# Reading the interface between a minibinder and ClpS

The starting design is a 68-residue helical minibinder with no reliably predicted way of sitting on its target, the Clp protease adaptor ClpS from an Acidobacteriota bacterium.

Target sequence: MTQTITRKEREDRSLEEKAPLFNVVLLNDDDHSYDYVIEMLQKIFCFSWQQAYDHAVEVDFTGRTILITCGLEEAQFARDQVHSYGVDHRIPHCRGSMSAIIEPAEPSAS

Starting design: MFFFANFSPEEMAKFLRFNYRVAEQYGDEDAAELFANILELLEESGGDSDAVEKIRYILKEILLKRQQ

Modelled complex:
């Protein structure tokens, strides 16, 4: 069966190519306090206290939270800011910043 | 200590665009408008030192209000 690669198939893909989006995901660890997470999220993302708290709860309970969905350049900026924020001085064994990852934002959740 | 205290004009622009995107995603229209206006100030100034200083002051006030 010959593959039908038509201009209509390319046009259907154009919505996906026009603005590929990425999730910036904060990952849980045991080395950072709630106060650290809230403070970091408020300073990097300019979240309100409530928004930052909601993310802190979600990452604590589920292991991850999506902070923003955006283009690759902004996603890289956000990840770099999280990785450069610093240690939690409230926790003596803390060795560095929290971890964030970038993943493709896929609409296939259905 | 505020994260943006030592940003170059280019770094400041990235920070402002990023935070505009964040505000937009979370439906915070007031914040989105604020960041868009600040970014316009920076771009129109060409990164002038007086403009950057004013922007740092504005951002400091925003963050202080949000940290409550």
């Amino acid at each position: 069966m010959t593959q039908t690669i038509t201009r209509k198939e390319r046009e259907d893909r154009s919505l996906e190519e026009k603005a590929p989006l990425f999730n910036v995901v904060l990952l849980n660890d045991d080395d950072h306090s709630y106060d650290y997470v809230i403070e970091m999220l408020q300073k990097i993302f300019c979240f309100s206290w409530q928004q930052a708290y909601d993310h802190a709860v979600e990452v604590d309970f589920t292991g991850r939270t999506i902070l923003i969905t955006c283009g690759l350049e902004e996603a890289q900026f956000a990840r770099d800011q999280v990785h450069s924020y610093g240690v939690d001085h409230r926790i003596p064994h803390c060795r560095g910043s929290m971890s964030a990852i970038i993943e493709p934002a896929e609409p296939s959740a259905s | 200590m505020f994260f943006f205290a030592n940003f170059s004009p280019e770094e400041m622009a990235k920070f402002l665009r990023f935070n505009y995107r964040v505000a937009e995603q979370y439906g915070d229209e007031d914040a989105a408008e604020l960041f868009a206006n600040i970014l316009e100030l920076l771009e129109e100034s060409g990164g002038d030192s007086d403009a950057v200083e004013k922007i740092r002051y504005i951002l400091k006030e925003i963050l202080l209000k949000r940290q409550q």

All structures and effects on binding here come from computation, not experiment. Each variant is compared with the baseline, the best design so far. Residues belong to the binder unless marked as the target's.

## 1. Positions 1, 7 and 26

What happens with phenylalanine in place of both Met1 and Tyr26, and tyrosine in place of Phe7? The variant is predicted to weaken binding. Neither design docks convincingly, so contacts cannot explain the difference.

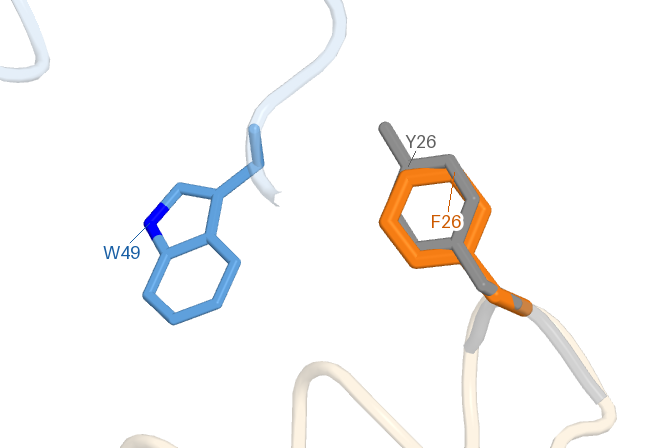
Phenylalanine in place of Tyr26 near target Trp49, with the old binder laid onto the new pose (old side chain gray, new orange, target residues blue). Each close-up shows one of several predicted models, with close polar atoms joined by dashes; the text counts only contacts that most of the models share.

## 2. Positions 3, 49 and 63

How does the design fare with serine in place of Phe3, lysine in place of Ser49 and isoleucine in place of Leu63? Together they are predicted to strengthen binding, and all enter the baseline. A credible pose emerges: Ser3, in the N-terminal loop, hydrogen-bonds to target Gln81, and Ile63, in helix 3, rests against target Lys43 and Cys46. Lys49 has no lasting partner. No single replacement can take the credit.

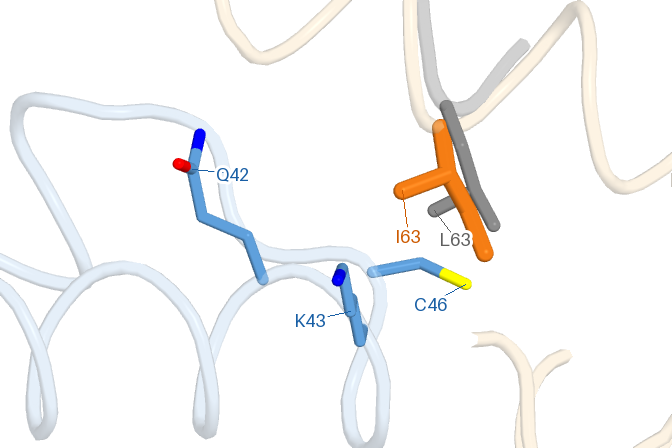
Isoleucine in place of Leu63, with target Gln42, Lys43 and Cys46.

## 3. Positions 2 and 63

What about alanine in place of Phe2 and leucine in place of Ile63? This pair is predicted to weaken binding, and the pose becomes uncertain. Both old side chains lay against target Lys43, so losing the ring or shifting the branch point may loosen that fit.

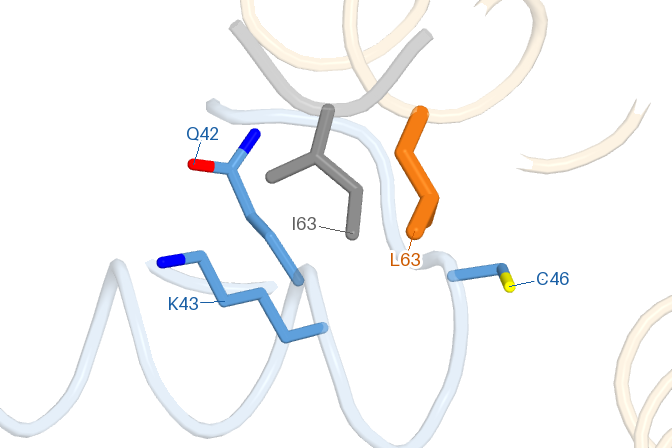
Leucine in place of Ile63, with target Gln42, Lys43 and Cys46.

## 4. Positions 2, 25 and 67

What follows from leucine in place of Phe2, lysine in place of Gln25 and methionine in place of Gln67? They are predicted to weaken binding sharply, leaving no dependable pose. Gln25, in helix 1, touched target Ile68 and hydrogen-bonded to the backbone of target Thr69. Phe2 met target Lys43, and Gln67 met target Gln42, so several sites are disturbed at once.

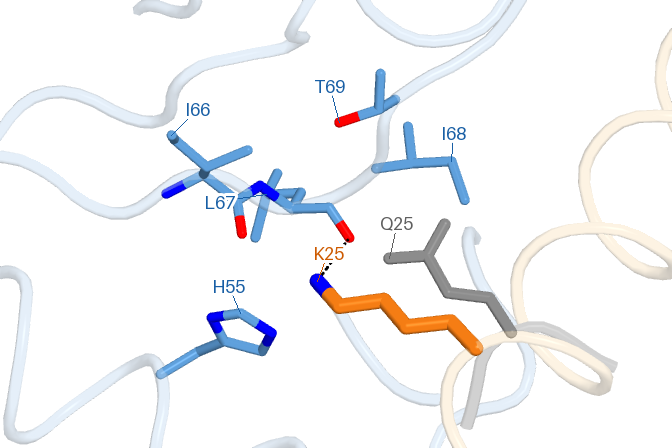
Lysine in place of Gln25, with target His55 and Ile66 through Thr69.

## 5. Positions 21 and 66

What do glutamate in place of Arg21 and threonine in place of Arg66 do? They are predicted to weaken binding greatly, and docking becomes unreliable. Arg21 formed a salt bridge with target Glu74, which glutamate would probably repel. Arg66, in helix 3, reached the backbone of target Cys46, a hydrogen bond that threonine may be too short to make.

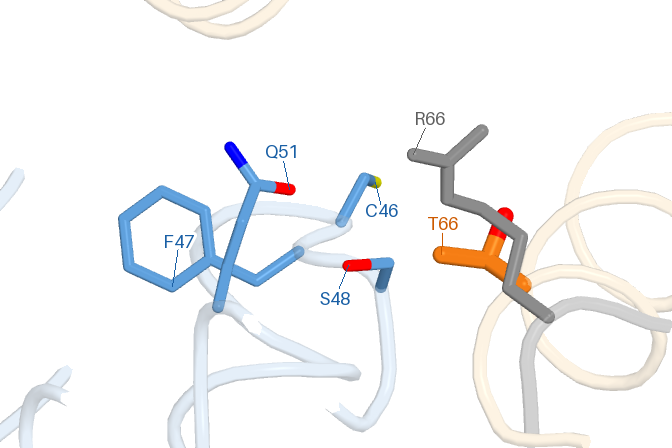
Threonine in place of Arg66, laid onto the earlier pose, with target Cys46, Phe47, Ser48 and Gln51.

## 6. Positions 2, 25 and 63

How do valine in place of Phe2, leucine in place of Gln25 and threonine in place of Ile63 perform? The set is predicted to weaken binding by a wide margin, with no clear placement. Leucine cannot supply Gln25's hydrogen bond to target Thr69, while valine and threonine offer less nonpolar surface to target Lys43.

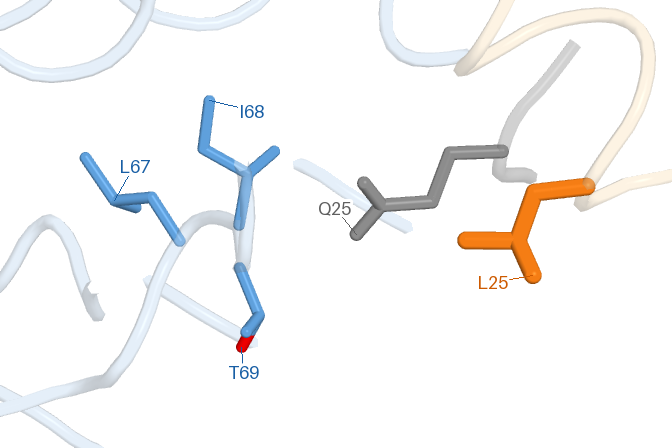
Leucine in place of Gln25, with target Leu67, Ile68 and Thr69.

## 7. Positions 15, 22 and 66

What comes of glutamate in place of Phe15, glutamine in place of Val22 and leucine in place of Arg66? The change is predicted to weaken binding severely, and the pose is lost. On helix 1, Phe15 covered target Phe77, and Val22 nestled against target Phe45, Phe47 and Ile68. Polar side chains plausibly suit this oily surface poorly, and leucine lacks Arg66's hydrogen-bonding tip.

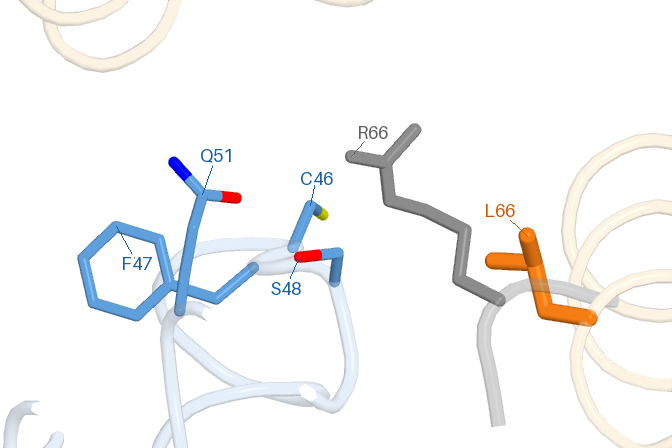
Leucine in place of Arg66, laid onto the earlier pose, with target Cys46, Phe47, Ser48 and Gln51.

## 8. Positions 15, 26 and 66

And glutamate in place of Phe15, phenylalanine in place of Tyr26 and tyrosine in place of Arg66? These are predicted to weaken binding markedly, again without a settled pose. Tyr26 leaned on target Phe47 and hydrogen-bonded to target His55 and the backbone of target Leu67. Phenylalanine lacks the necessary hydroxyl, though the other replacements could equally be responsible.

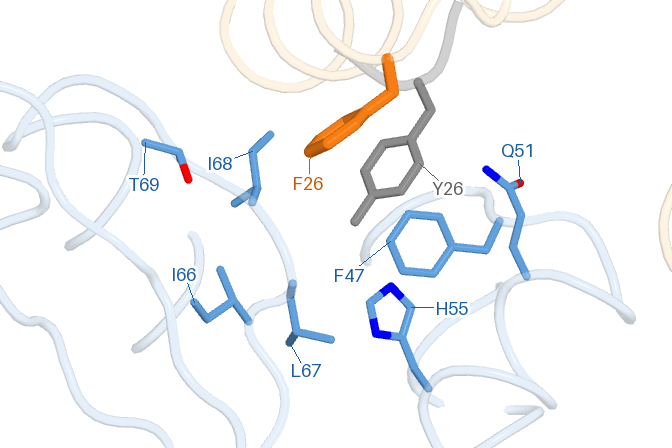
Phenylalanine in place of Tyr26, laid onto the earlier pose, with target Phe47, Gln51, His55 and Ile66 through Thr69.

## 9. Position 1

What does serine in place of Met1 do? It is predicted to strengthen binding and joins the baseline. Methionine only grazed target Lys43, whereas serine hydrogen-bonds to it. A small polar residue seems to suit this end of the chain.

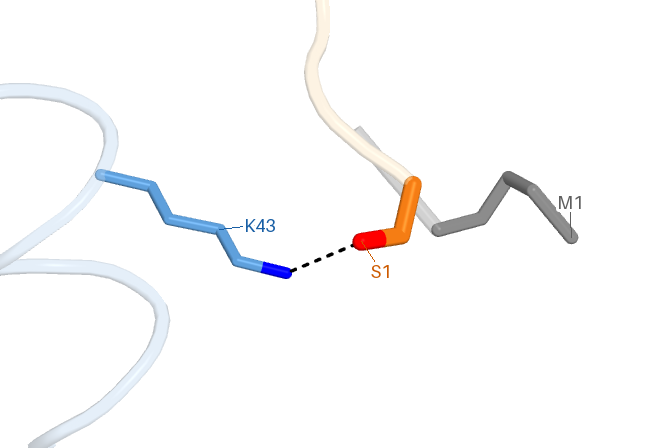
Serine in place of Met1, with target Lys43.

## 10. Positions 2, 3 and 21

What results from glutamate in place of Phe2, threonine in place of Ser3 and tyrosine in place of Arg21? The trio is predicted to weaken binding substantially. Glu2 gives up the contact with target Lys43, and Thr3 merely brushes the surface. Tyr21 touches target Glu74 but forfeits the arginine's salt bridge, which in this baseline goes to target Glu16. A new contact between Phe15 and target Ile44 apparently cannot compensate.

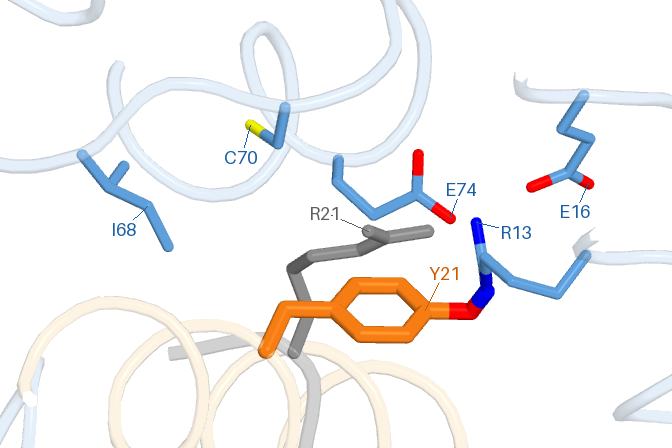
Tyrosine in place of Arg21, with target Arg13, Glu16, Ile68, Cys70 and Glu74.

## 11. Positions 15 and 18

What happens with leucine in place of Phe15 and tyrosine in place of Phe18? They are predicted to weaken binding heavily, leaving the placement in doubt. Phe18 filled a hydrophobic pocket lined by target Ile44, Phe45, Ile68, Phe77 and Ala78, where an added hydroxyl may be costly to bury. Leu15 also removes the ring beside target Phe77.

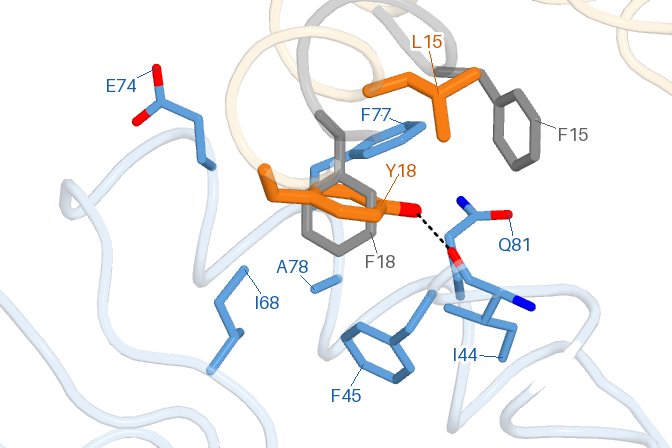
Tyrosine in place of Phe18 and leucine in place of Phe15, with target Ile44, Phe45, Ile68, Glu74, Phe77, Ala78 and Gln81.

## 12. Positions 15, 18 and 66

What about tryptophan in place of both Phe15 and Arg66, with proline in place of Phe18? This combination is predicted to weaken binding drastically, and no trustworthy pose remains. Proline probably distorts helix 1 while vacating the pocket. The bulky tryptophans may also fit poorly where Phe15 met target Phe77 and Arg66 bonded to target Gln42, Cys46 and Trp49.

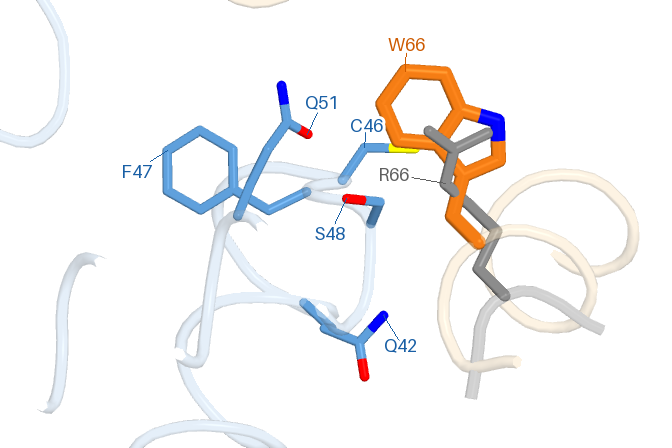
Tryptophan in place of Arg66, with target Gln42, Cys46, Phe47, Ser48 and Gln51.

## 13. Positions 1, 18 and 43

How do threonine in place of Ser1, isoleucine in place of Phe18 and asparagine in place of Glu43 fare? They are predicted to weaken binding. Thr1 touches target Lys43 without the hydrogen bond. Ile18 stays in the pocket but loses target Ile44 and Ile68, while position 43, in helix 2, remains off the interface. Phe15 and Gln25 lose their contacts too, which seems to outweigh gains such as a salt bridge from Arg17 to target Glu74.

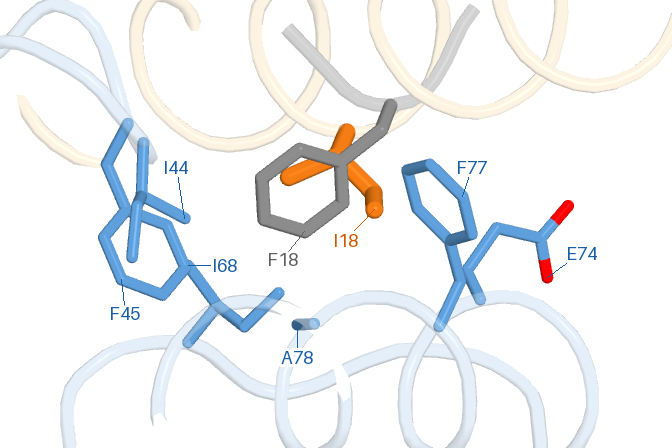
Isoleucine in place of Phe18, with target Ile44, Phe45, Ile68, Glu74, Phe77 and Ala78.

## 14. Position 15

What does tyrosine in place of Phe15 bring? It is predicted to strengthen binding and is carried forward. The ring keeps target Phe77 and adds target Ile44 and Cys46, while the hydroxyl bonds to the backbone of target Lys43. That polar partner probably explains why an added hydroxyl pays here.

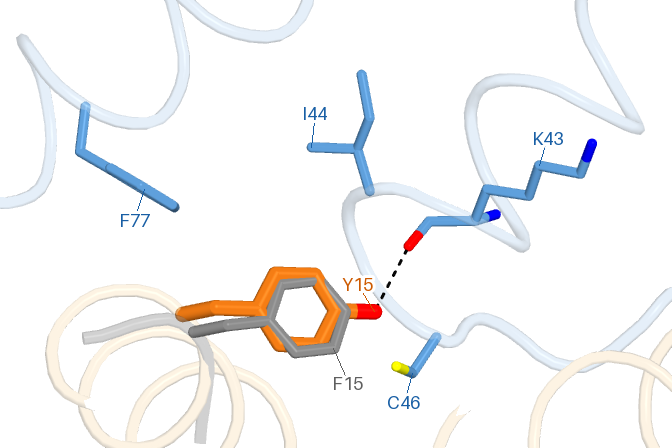
Tyrosine in place of Phe15, with target Lys43, Ile44, Cys46 and Phe77.

## 15. Positions 8, 14 and 18

What follows from threonine in place of Ser8, isoleucine in place of Lys14 and leucine in place of Phe18? The group is predicted to strengthen binding and defines the new baseline. Ile14 extends lysine's contact with target Phe77 to target Glu73 and Glu74. Leu18 keeps target Phe45, Ile68, Glu74 and Ala78 but releases target Ile44 and Phe77. Thr8 has no steady partner.

Phe7 and Glu11 now also meet target Phe77. Better packing around that ring may offset the loss of Arg21's salt bridge to target Glu74 and the bonds from Gln25 and Tyr26 to the target backbone.

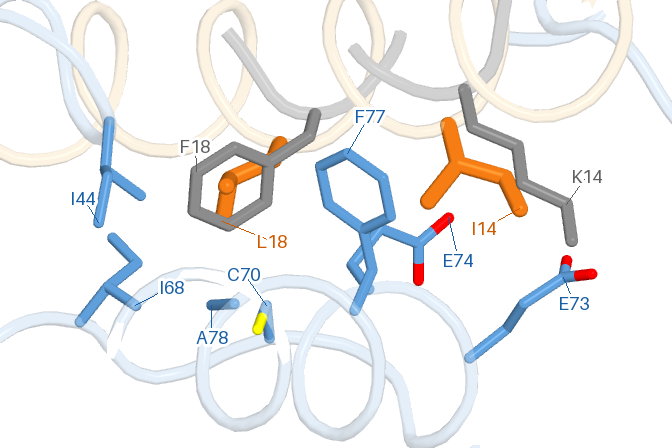
Leucine in place of Phe18 and isoleucine in place of Lys14, with target Ile44, Ile68, Cys70, Glu73, Glu74, Phe77 and Ala78.

## 16. Position 66

What does glutamine in place of Arg66 do? It is predicted to leave binding essentially unchanged, so arginine stays. Glutamine preserves the hydrogen bonds to target Gln42 and Cys46 and settles against target Cys46, Phe47 and Ser48. A flexible hydrogen-bond donor appears sufficient, even without charge.

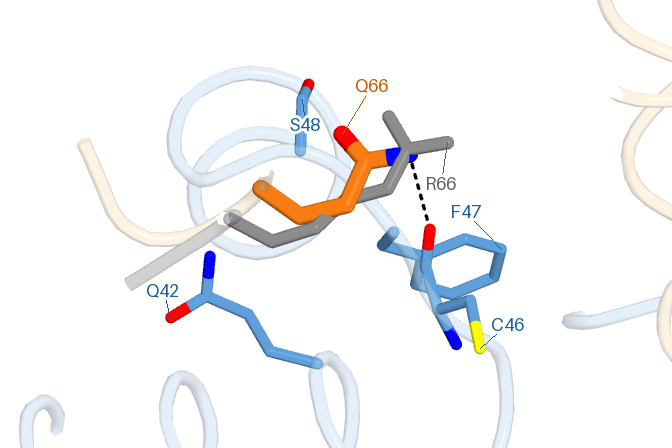
Glutamine in place of Arg66, with target Gln42, Cys46, Phe47 and Ser48.

## 17. Positions 20 and 31

How about arginine in place of Tyr20 and leucine in place of Ala31? The pair is predicted to strengthen binding, and both are kept. Local contacts do not explain this: Arg20 abandons tyrosine's packing and hydrogen bond with target Arg10, and position 31 stays off the interface. The effect may be indirect, as Arg66 now touches target Ser48 and hydrogen-bonds to target Gln51.

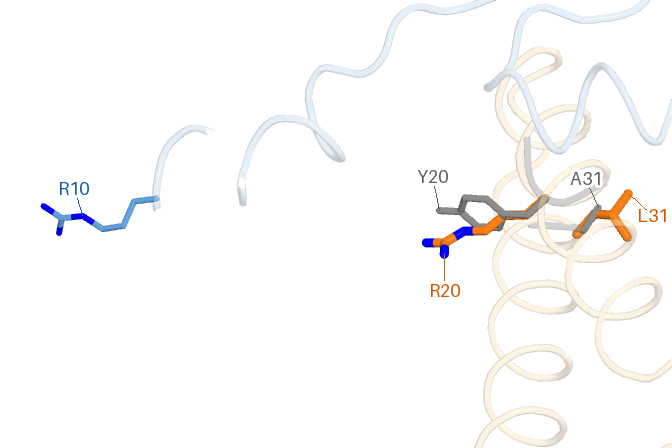
Arginine in place of Tyr20 and leucine in place of Ala31, with target Arg10.

## 18. Position 66

What does glutamine in place of Arg66 do in this baseline? Predicted binding holds about level, and arginine is retained. Glutamine keeps the contacts with target Gln42 and Cys46 through Trp49, losing only the hydrogen bond to target Gln51, which therefore seems to contribute little.

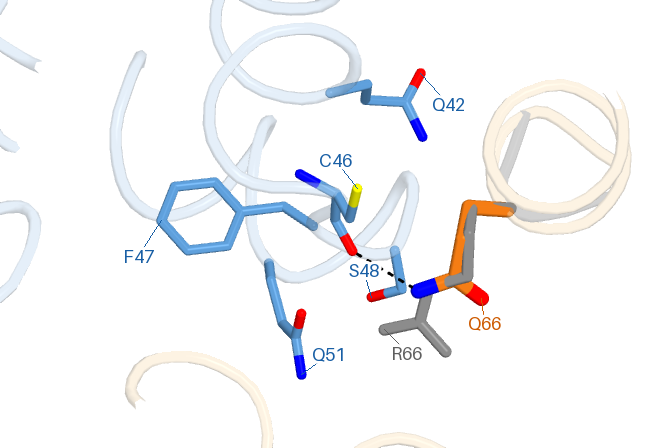
Glutamine in place of Arg66, with target Gln42, Cys46, Phe47, Ser48 and Gln51.

## What this target wants

The best design is variant 17, which docks with confidence and is predicted to bind far more strongly than the start.

Final design: SFSFANFTPEEMAIYLRLNRRVAEQYGDEDLAELFANILELLEESGGDKDAVEKIRYILKEIILKRQQ

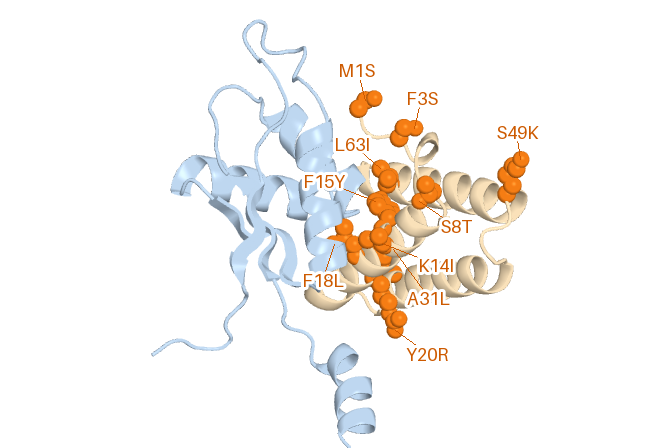
The final complex, with the target pale blue, the binder pale orange and side chains that differ from the start as orange spheres.

The predictions favor a nonpolar face on helix 1, with Ile14, Leu18 and Val22 covering target Phe45, Phe47, Ile68, Phe77 and Ala78. Around it they favor side chains with hydrogen-bonding partners: Tyr15 to the backbone of target Lys43, Asn19 to that of target Ile44 and Cys46, Arg21 to that of target Thr69, and Tyr26 to target His55. Arg17 complements target Glu73 and Glu74, although Glu10 still sits close to the like charge of target Glu73.

On the flanks, the predictions favor serine at position 1, whose backbone finally pairs with target Ser84 and Tyr85, and Phe2 and Ile63 against target Lys43. Position 66 takes a flexible donor, either arginine or glutamine.

They disfavor polar residues or proline at 18 and 22, glutamate at 15 or 21, removing the ring at 2, and short or hydrophobic residues at 66. These cautions all come from grouped replacements and are less certain than the isolated predicted gains from Ser1 and Tyr15.